Substitutions in a nanobody against an HTH hxlR-type domain-containing protein

Target, an HTH hxlR-type domain-containing protein or one domain of it: MVTKVSEYGICPFATTQRVLTGKWALVIIYQLSTGTKRFNELQRLIPGITQTILTRHLRQLENDKIVERKVYAEVPPRVEYSLTEMGRKFQGVLDAIENWGLEYIEILN

Starting nanobody, numbered sequentially along the chain: QVQLVESGGGLVQAGGSLRLSCAASGSIADAFRAGWYRQAPGKQRELVAAILRDGSIKYADSVKGRFTLSRDNAKNTVYLQMNSLKPEDTAVYYCNVITFGNYWGQGTQVTVSS

Backbone model:
């Protein structure tokens, strides 16, 4: 058996790094960690994100099994986004990043 | 976009008290950190006190026991109660709030005379 090192699905750092790729992934996960949101609500909570970029990130996070997209059969249909159970387990990582990031911002201040 | 306006600075004798206020133009309830820095002439700016999103408060060693930071989310205001003031507390005090942006006030002068 030959397994590549430092790759997605094998190395925990490479795997996590792919989930967090891009400027917006962490902020989107953070916003969903506070509760279920609709698309326009997410966009308003993330200043500067375009609709195209948010759509792409949500699709990728859904494909990565971090975000759940749910369509309610109403008229008109209601669409909501939330974290999966695996996505909710990311809370400890969000907390650590916030704490470390605030210390790092202190140096940059 | 959040704008911060400091008030409450001034001239006070050693041993006296002042209360600084920092009024924010928007909500600070979910700020990652809000607090105060100060800068004396010829010195680097230093953290005085900060409140984190979880409500915990951090103070510089030089002000512990004398200064009290508080936050009123309904008024979007952060307060710094400064008691037992010393001449070495003389500085420009700046409000700082970190959300998805990093915001600073213009500063308010605090001068403590002996």
């Amino acid at each position: 058996m030959v397994t590549k090192v430092s790759e997605y699905g094998i190395c925990p750092f490479a795997t996590t790094q792919r989930v967090l790729t891009g400027k917006w992934a962490l902020v989107i996960i953070y916003q969903l960690s506070t509760g279920t949101k609709r698309f326009n609500e997410l966009q308003r909570l993330i200043p500067g994100i375009t609709q195209t970029i948010l759509t792409r990130h949500l699709r990728q996070l859904e494909n990565d099994k971090i975000v759940e997209r749910k369509v309610y059969a109403e008229v008109p249909p209601r669409v909501e986004y939330s974290l999966t159970e695996m996505g909710r387990k990311f809370q400890g990582v969000l907390d650590a990043i916030e704490n470390w990031g605030l210390e790092y911002i202190e140096i940059l201040n | 976009q959040v704008q911060l306006v400091e008030s409450g600075g001034g001239l006070v004798q050693a041993g006296g008290s002042l209360r600084l206020s920092c009024a924010a133009s928007g909500s600070i309830a979910d700020a990652f950190r809000a607090g105060w820095y100060r800068q004396a002439p010829g010195k680097q700016r230093e953290l005085v006190a900060a409140i984190l999103r979880d409500g915990s408060i951090k103070y510089a060693d030089s002000v512990k026991g004398r200064f009290t930071l508080s936050r009123d989310n309904a008024k979007n205001t952060v307060y710094l109660q400064m008691n037992s003031l010393k001449p070495e507390d003389t500085a420009v005090y700046y409000c700082n709030v970190i959300t998805f942006g990093n915001y600073w006030g213009q500063g308010t002068q605090v001068t403590v005379s002996s």

All structures and outcomes described here were computed from models of the interface, and none was measured.

1. The first candidate changed the nanobody's Leu52 to Asp and Arg53 to Asn, both in CDR2. Leu52 had grazed target Leu102, while Arg53 had packed against target Tyr30 and formed a salt bridge with target Glu98. Introduced into the starting design, the pair produced a gain in predicted binding, and the candidate became the reference. Asp52 and Asn53 made only glancing contacts, but elsewhere the nanobody's Tyr37 now packed against target Asn109 and its Asn96 formed a hydrogen bond to the same residue. A shift in seating may therefore have outweighed the lost salt bridge, though neither substitution could be credited alone.

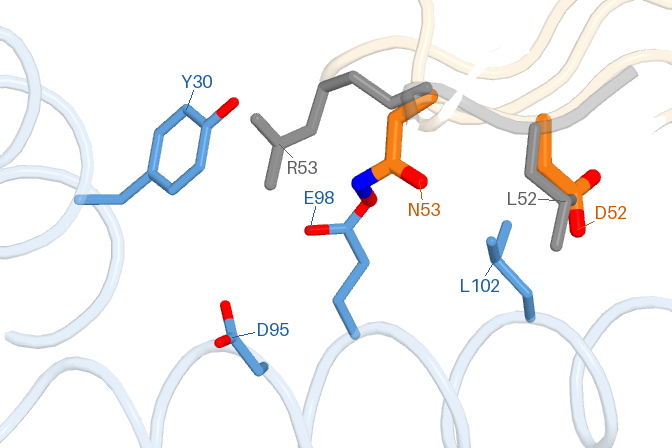
Leu52 to Asp and Arg53 to Asn near target Tyr30, Asp95, Glu98 and Leu102, with old side chains gray, new ones orange and target residues blue. These views use one predicted model apiece and draw its polar contacts as dashes; some don't hold up in repeat predictions, and the text doesn't count them.

2. Arg33 to Tyr, in CDR1, was paired with Ile98 to Val, in CDR3. Both original residues had packed against target Leu102; Arg33 had also formed a salt bridge with target Glu106, and Ile98 had reached target Ile105. Swapped into the reference, the substitutions severely impaired predicted binding and were not kept. The candidate could not be placed reliably on the target. Tyrosine lacks the positive charge and valine is a carbon shorter than isoleucine, so both ionic and hydrophobic contacts may have suffered.

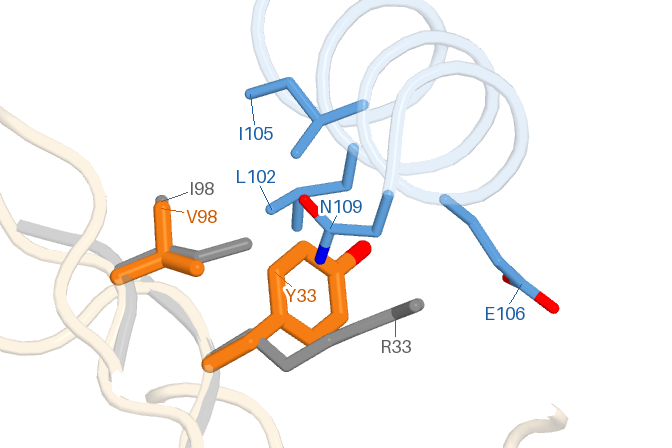
Ile98 to Val and Arg33 to Tyr, laid onto the reference pose, beside target Leu102, Ile105, Glu106 and Asn109.

3. Two CDR3 substitutions were combined, Ile98 to Tyr and Phe100 to Asp. Ile98 had rested on target Leu102 and Ile105, and Phe100 on target Val27, Tyr30 and Gln31. The resulting complex was predicted to be far weaker than the reference, which was retained. No trustworthy pose emerged. Aspartate is costly to strip of water beside a largely nonpolar surface, and tyrosine may have crowded the space that isoleucine filled.

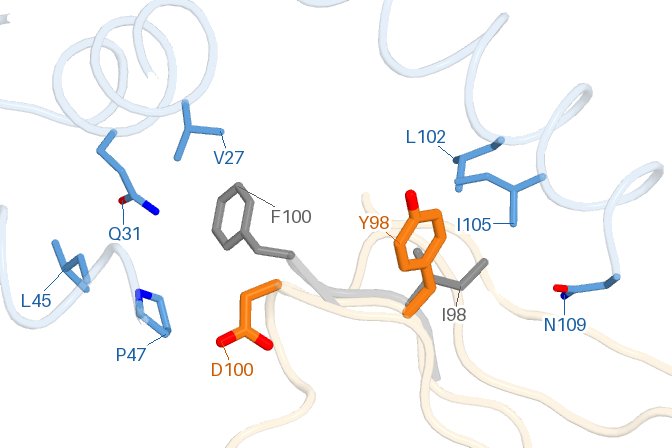
Phe100 to Asp and Ile98 to Tyr, superimposed on the reference pose, with target Val27, Gln31, Leu45, Pro47, Leu102, Ile105 and Asn109.

4. This candidate carried Asn53 to Ile and Phe100 to Tyr. Asn53 had only brushed target Glu98, whereas Phe100 had lain against target Val27, Tyr30 and Gln31. The nanobody was predicted to bind far more loosely than the reference and was set aside. Its position on the target was uncertain. The added hydroxyl may have been unwelcome in a nonpolar contact, and isoleucine offered nothing to a nearby carboxylate.

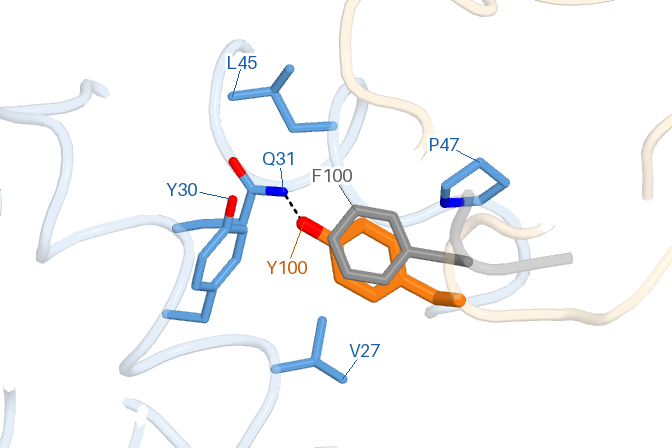
Phe100 to Tyr among target Val27, Tyr30, Gln31, Leu45 and Pro47.

5. Asn53 to Arg was combined with Ile98 to Tyr, replacing a marginal contact with target Glu98 and the packing on target Leu102 and Ile105. The prediction was a large regression from the reference, and neither substitution was kept. No dependable binding mode was found. Since arginine at position 53 had been accommodated in the starting design, the bulky tyrosine was the likelier cause.

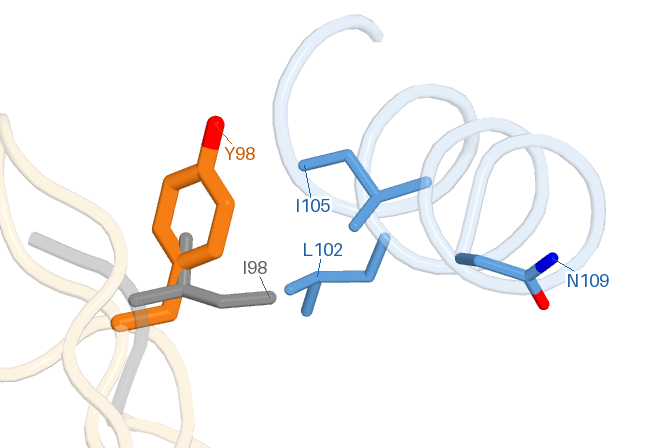
Ile98 to Tyr beside target Leu102, Ile105 and Asn109.

6. The substitutions were Phe32 to Arg, in CDR1, and Asn53 to Leu. Phe32 had spanned target Tyr30, Glu98 and Leu102, and Asn53 had grazed that same glutamate. Introduced into the reference, they produced a loss in predicted binding and were dropped. Arg32 still packed against target Glu98 and Leu102 and added a salt bridge to the glutamate, but it no longer touched target Tyr30. Leu53 made no lasting contact. The new charge pair apparently did not repay the lost aromatic packing, although the leucine may have shared the blame.

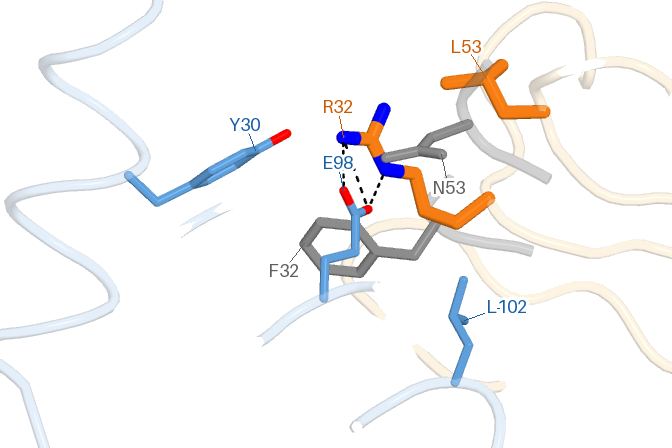
Phe32 to Arg and Asn53 to Leu near target Tyr30, Glu98 and Leu102.

7. Asn53 to Tyr was paired with Asn102 to Arg, in CDR3. The first asparagine had scarcely met target Glu98, and the second had formed a hydrogen bond with target Asn109, a loop residue. Swapped into the reference, the pair sharply reduced predicted binding and was not adopted. The model settled on no clear pose. Arginine can donate hydrogen bonds, but its length may have prevented it from reproducing the one made by a short amide.

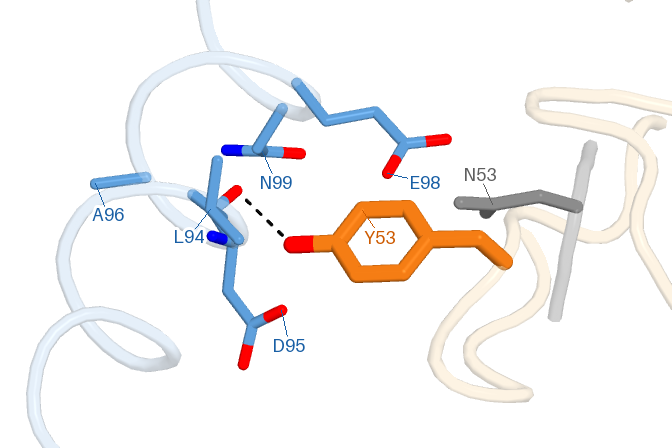
Asn53 to Tyr near target Leu94, Asp95, Ala96, Glu98 and Asn99.

8. This candidate changed Arg33 to Lys and Phe100 to Val. Arg33 had lain on target Leu102 while pairing with target Glu106, and Phe100 had covered target Val27, Tyr30 and Gln31. The complex was predicted to hold far less tightly than the reference, which stayed in place. Its geometry could not be established. Lysine keeps the charge but lacks arginine's flat, multiply hydrogen-bonding head, and valine may have been too short to reach the target.

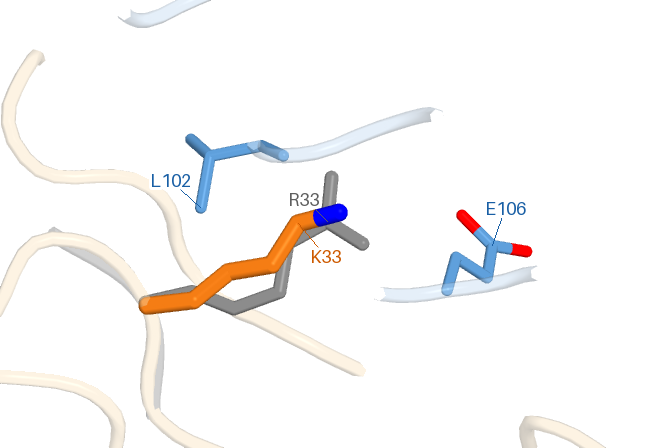
Arg33 to Lys, laid onto the reference pose, beside target Leu102 and Glu106.

9. Phe32 to Tyr was combined with Ile98 to Leu. The two original residues had shared target Leu102, with Phe32 also touching target Tyr30 and Glu98, and Ile98 touching target Ile105. The candidate was expected to bind far more weakly than the reference and was discarded. No reliable pose was available to explain so large an effect. An extra hydroxyl and a relocated branch are small changes, which suggested that at least one of these sites was sensitive to exact shape.

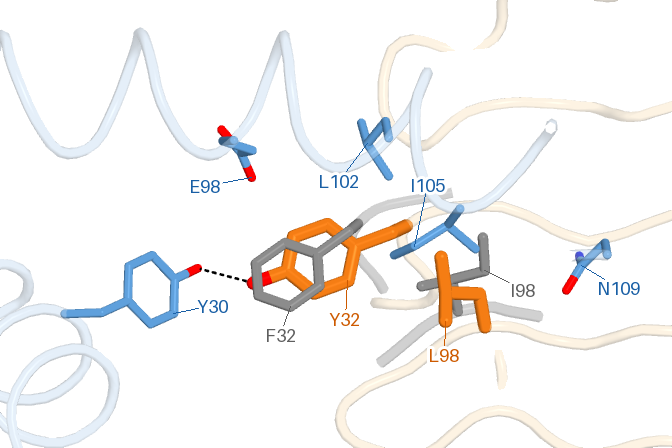
Phe32 to Tyr and Ile98 to Leu with target Tyr30, Glu98, Leu102, Ile105 and Asn109.

10. The nanobody received Phe32 to His and, in CDR2, Lys58 to Asn. Phe32 had packed against target Tyr30, Glu98 and Leu102, and Lys58 had formed a salt bridge with target Glu106. Predicted binding fell far below that of the reference, which was unchanged. The docking was ambiguous. Histidine's smaller, more polar ring probably covered the patch less well, and neutral asparagine could not preserve the charge pair.

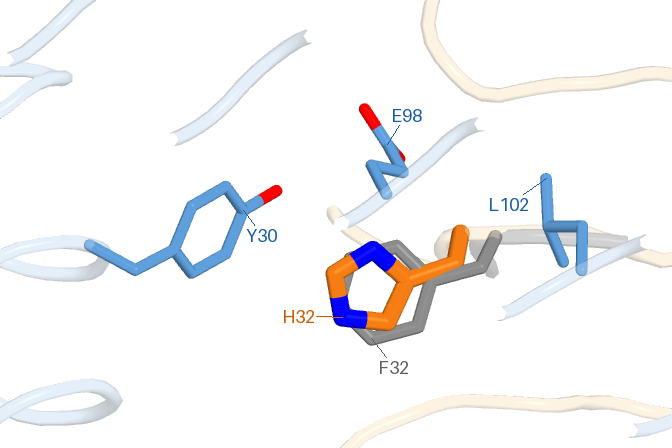
Phe32 to His beside target Tyr30, Glu98 and Leu102.

11. Phe100 to Lys and Asn102 to Gln altered the side chains that had packed on target Val27, Tyr30 and Gln31 and hydrogen-bonded to target Asn109, respectively. Introduced into the reference, they produced a large loss in predicted binding and were not retained. The candidate had no well-defined pose. Lysine brought a charge to a patch with no acidic partner, and glutamine's extra methylene may have displaced the amide.

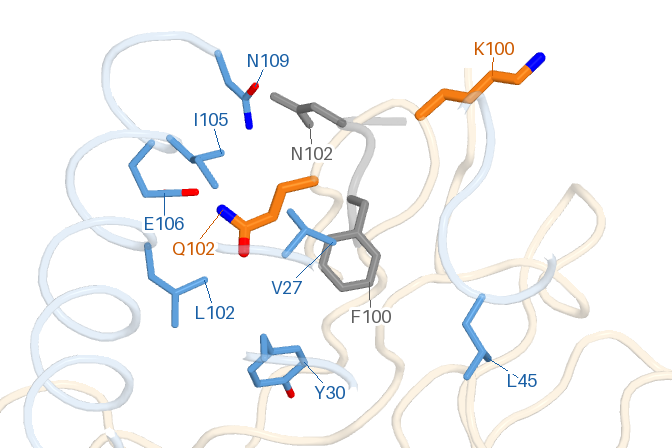
Asn102 to Gln and Phe100 to Lys with target Val27, Tyr30, Leu45, Leu102, Ile105, Glu106 and Asn109.

12. Lys58 to Arg was paired with Ile98 to Tyr. Lys58 had been a salt-bridge partner of target Glu106, and Ile98 had sat against target Leu102 and Ile105. Swapped into the reference, the substitutions greatly weakened predicted binding and were dropped. No credible placement resulted. Tyr98 had now given this outcome with three different partners, which pointed to a poor fit and left the effect of Arg58 unclear.

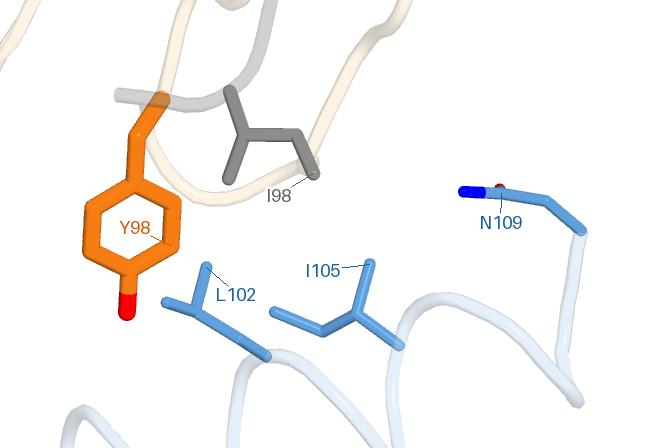
Ile98 to Tyr near target Leu102, Ile105 and Asn109.

13. This candidate carried Ala34 to His, in CDR1, and Asn102 to Arg. Ala34 had made no persistent contact with the target, while Asn102 had hydrogen-bonded to target Asn109. The complex was predicted to be much looser than the reference, which was kept. Its arrangement remained unresolved. The hydrogen bond may have been lost, or histidine may have disturbed the nanobody's own packing where only a methyl group had stood.

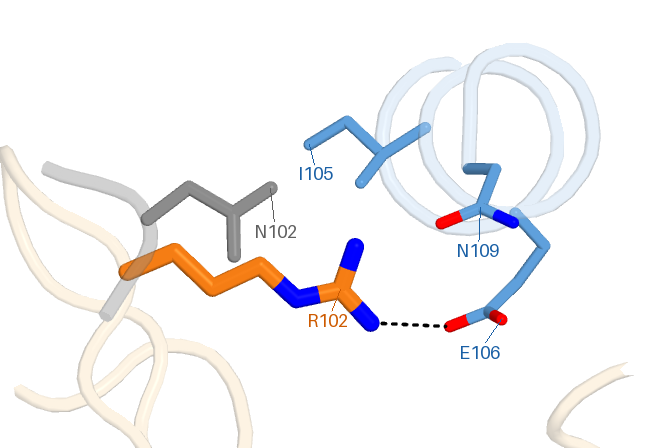
Asn102 to Arg beside target Ile105, Glu106 and Asn109.

14. Arg33 to Tyr was combined with Asn102 to Ser. Arg33 had engaged target Leu102 and Glu106, and Asn102 had engaged target Asn109. The nanobody was predicted to bind far less well than the reference and was not carried forward. It could not be docked with any certainty. Tyrosine removed the charge that had paired with the glutamate, and serine may have been too short for the hydrogen bond.

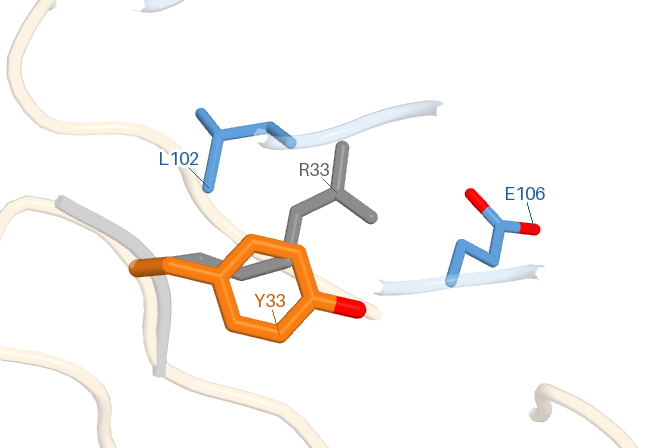
Arg33 to Tyr, superimposed on the reference pose, near target Leu102 and Glu106.

15. The substitutions were Lys58 to Arg, at a salt bridge with target Glu106, and Ile98 to Leu, at the contact with target Leu102 and Ile105. The computed result was a steep regression, and the reference stood. No convincing pose was obtained. Because both charge and hydrophobicity were conserved, shape was the likely issue, perhaps the loss of isoleucine's branch next to the backbone.

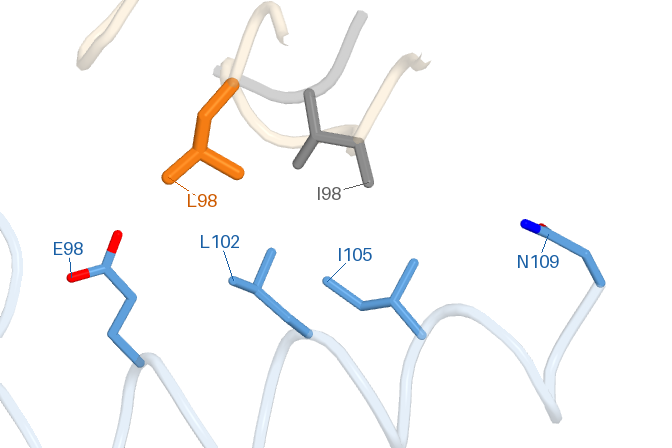
Ile98 to Leu among target Glu98, Leu102, Ile105 and Asn109.

16. Ile98 to Phe and Asn102 to Phe were made together in CDR3. Ile98 had packed on target Leu102 and Ile105, and Asn102 had hydrogen-bonded to target Asn109. Introduced into the reference, they produced a large drop in predicted binding and were discarded. The nanobody's placement was doubtful. A phenyl ring cannot replace an amide's hydrogen bond, and at position 98 it may have been too bulky.

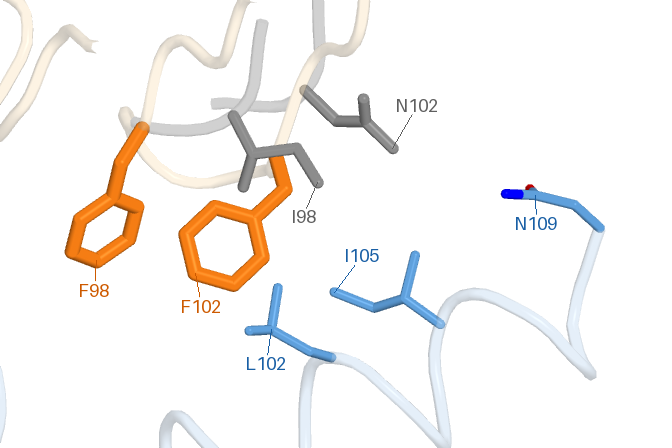
Ile98 to Phe and Asn102 to Phe beside target Leu102, Ile105 and Asn109.

17. Arg33 to Ser was paired with Asn53 to Leu. Arg33 had packed on target Leu102 and formed a salt bridge with target Glu106, while Asn53 had skimmed target Glu98. Swapped into the reference, the pair heavily impaired predicted binding and was not kept. No consistent pose was found. Serine has neither arginine's reach nor its charge, and it was the likelier cause, since Leu53 had permitted a defined pose in candidate 6.

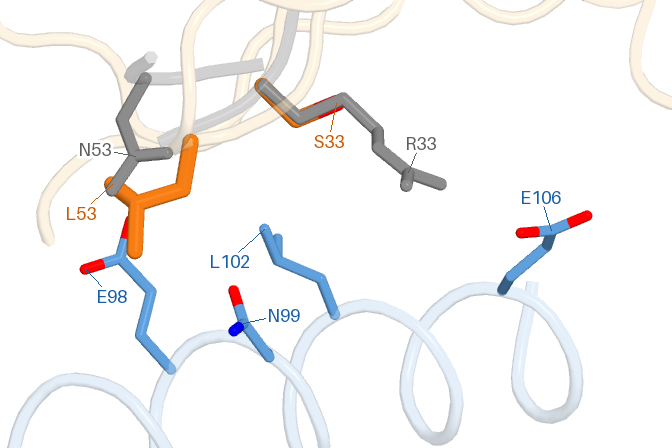
Arg33 to Ser and Asn53 to Leu, laid onto the reference pose, with target Glu98, Asn99, Leu102 and Glu106.

18. This candidate changed Asn53 to Arg and Phe100 to Leu. Asn53 had lightly touched target Glu98, and Phe100 had packed against target Val27, Tyr30 and Gln31. The complex was predicted to bind more tightly than the reference, and the candidate replaced it. Arg53 packed against target Glu98 and restored the salt bridge, while Leu100 retained only the contact with target Val27. The charge pair plausibly helped, and leucine may have supplied enough nonpolar reach, but their contributions were not separated.

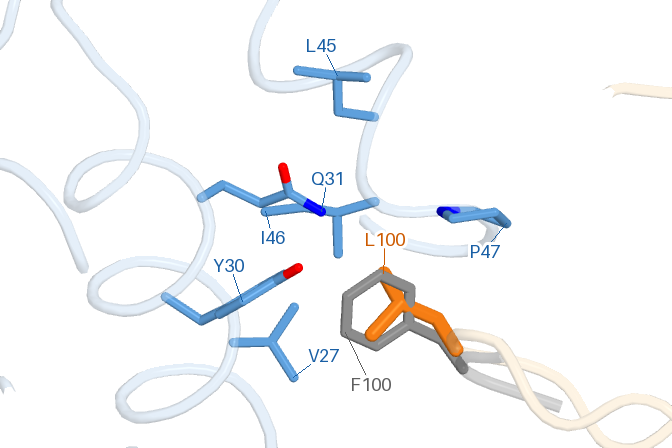
Phe100 to Leu among target Val27, Tyr30, Gln31, Leu45, Ile46 and Pro47.

Candidate 18 was the best design overall. With Arg53 restored, it differed from the start only by Leu52 to Asp and Phe100 to Leu. It was predicted to bind far better than the starting nanobody, with moderate confidence in the modelled interface.

Final nanobody: QVQLVESGGGLVQAGGSLRLSCAASGSIADAFRAGWYRQAPGKQRELVAAIDRDGSIKYADSVKGRFTLSRDNAKNTVYLQMNSLKPEDTAVYYCNVITLGNYWGQGTQVTVSS

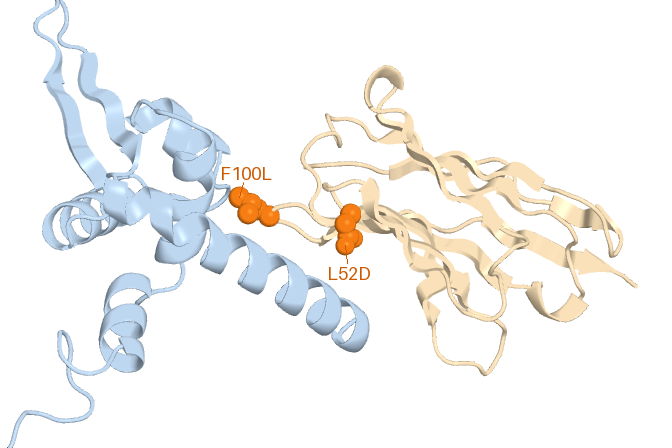
The whole final complex, with the target pale blue, the nanobody pale orange and the side chains that differ from the start as orange spheres.

The predictions favored a binder that laid closely fitting nonpolar side chains on the target's helices and placed positive charges beside their glutamates. The nanobody's Phe32 covered target Tyr30, Glu98 and Leu102, its Ile98 met target Leu102 and Ile105, and its Leu100 rested on target Val27. Arg53 paired with target Glu98, while Arg33 and Lys58 paired with target Glu106, against which the nanobody's Leu47 also packed. Target Asn109 accepted a cluster of partners: hydrogen bonds from the nanobody's Tyr37, Asn96 and Asn102, a bond to its backbone from Arg45, and packing from Tyr37 and Trp104. Asp52 was present in both improved designs, although no direct contact explained a benefit.

The predictions disfavored every candidate that replaced the nanobody's Phe32, Arg33, Lys58, Ile98 or Asn102, even conservatively, and aromatic rings at position 98 repeatedly fared badly. Position 100 accommodated leucine or phenylalanine, whereas candidates with a charged residue, tyrosine or the shorter valine there were predicted to bind far more weakly. Position 53 accommodated arginine or asparagine, and no candidate with isoleucine, leucine or tyrosine there improved. Because all substitutions were made in pairs, these preferences for individual positions remained inferences.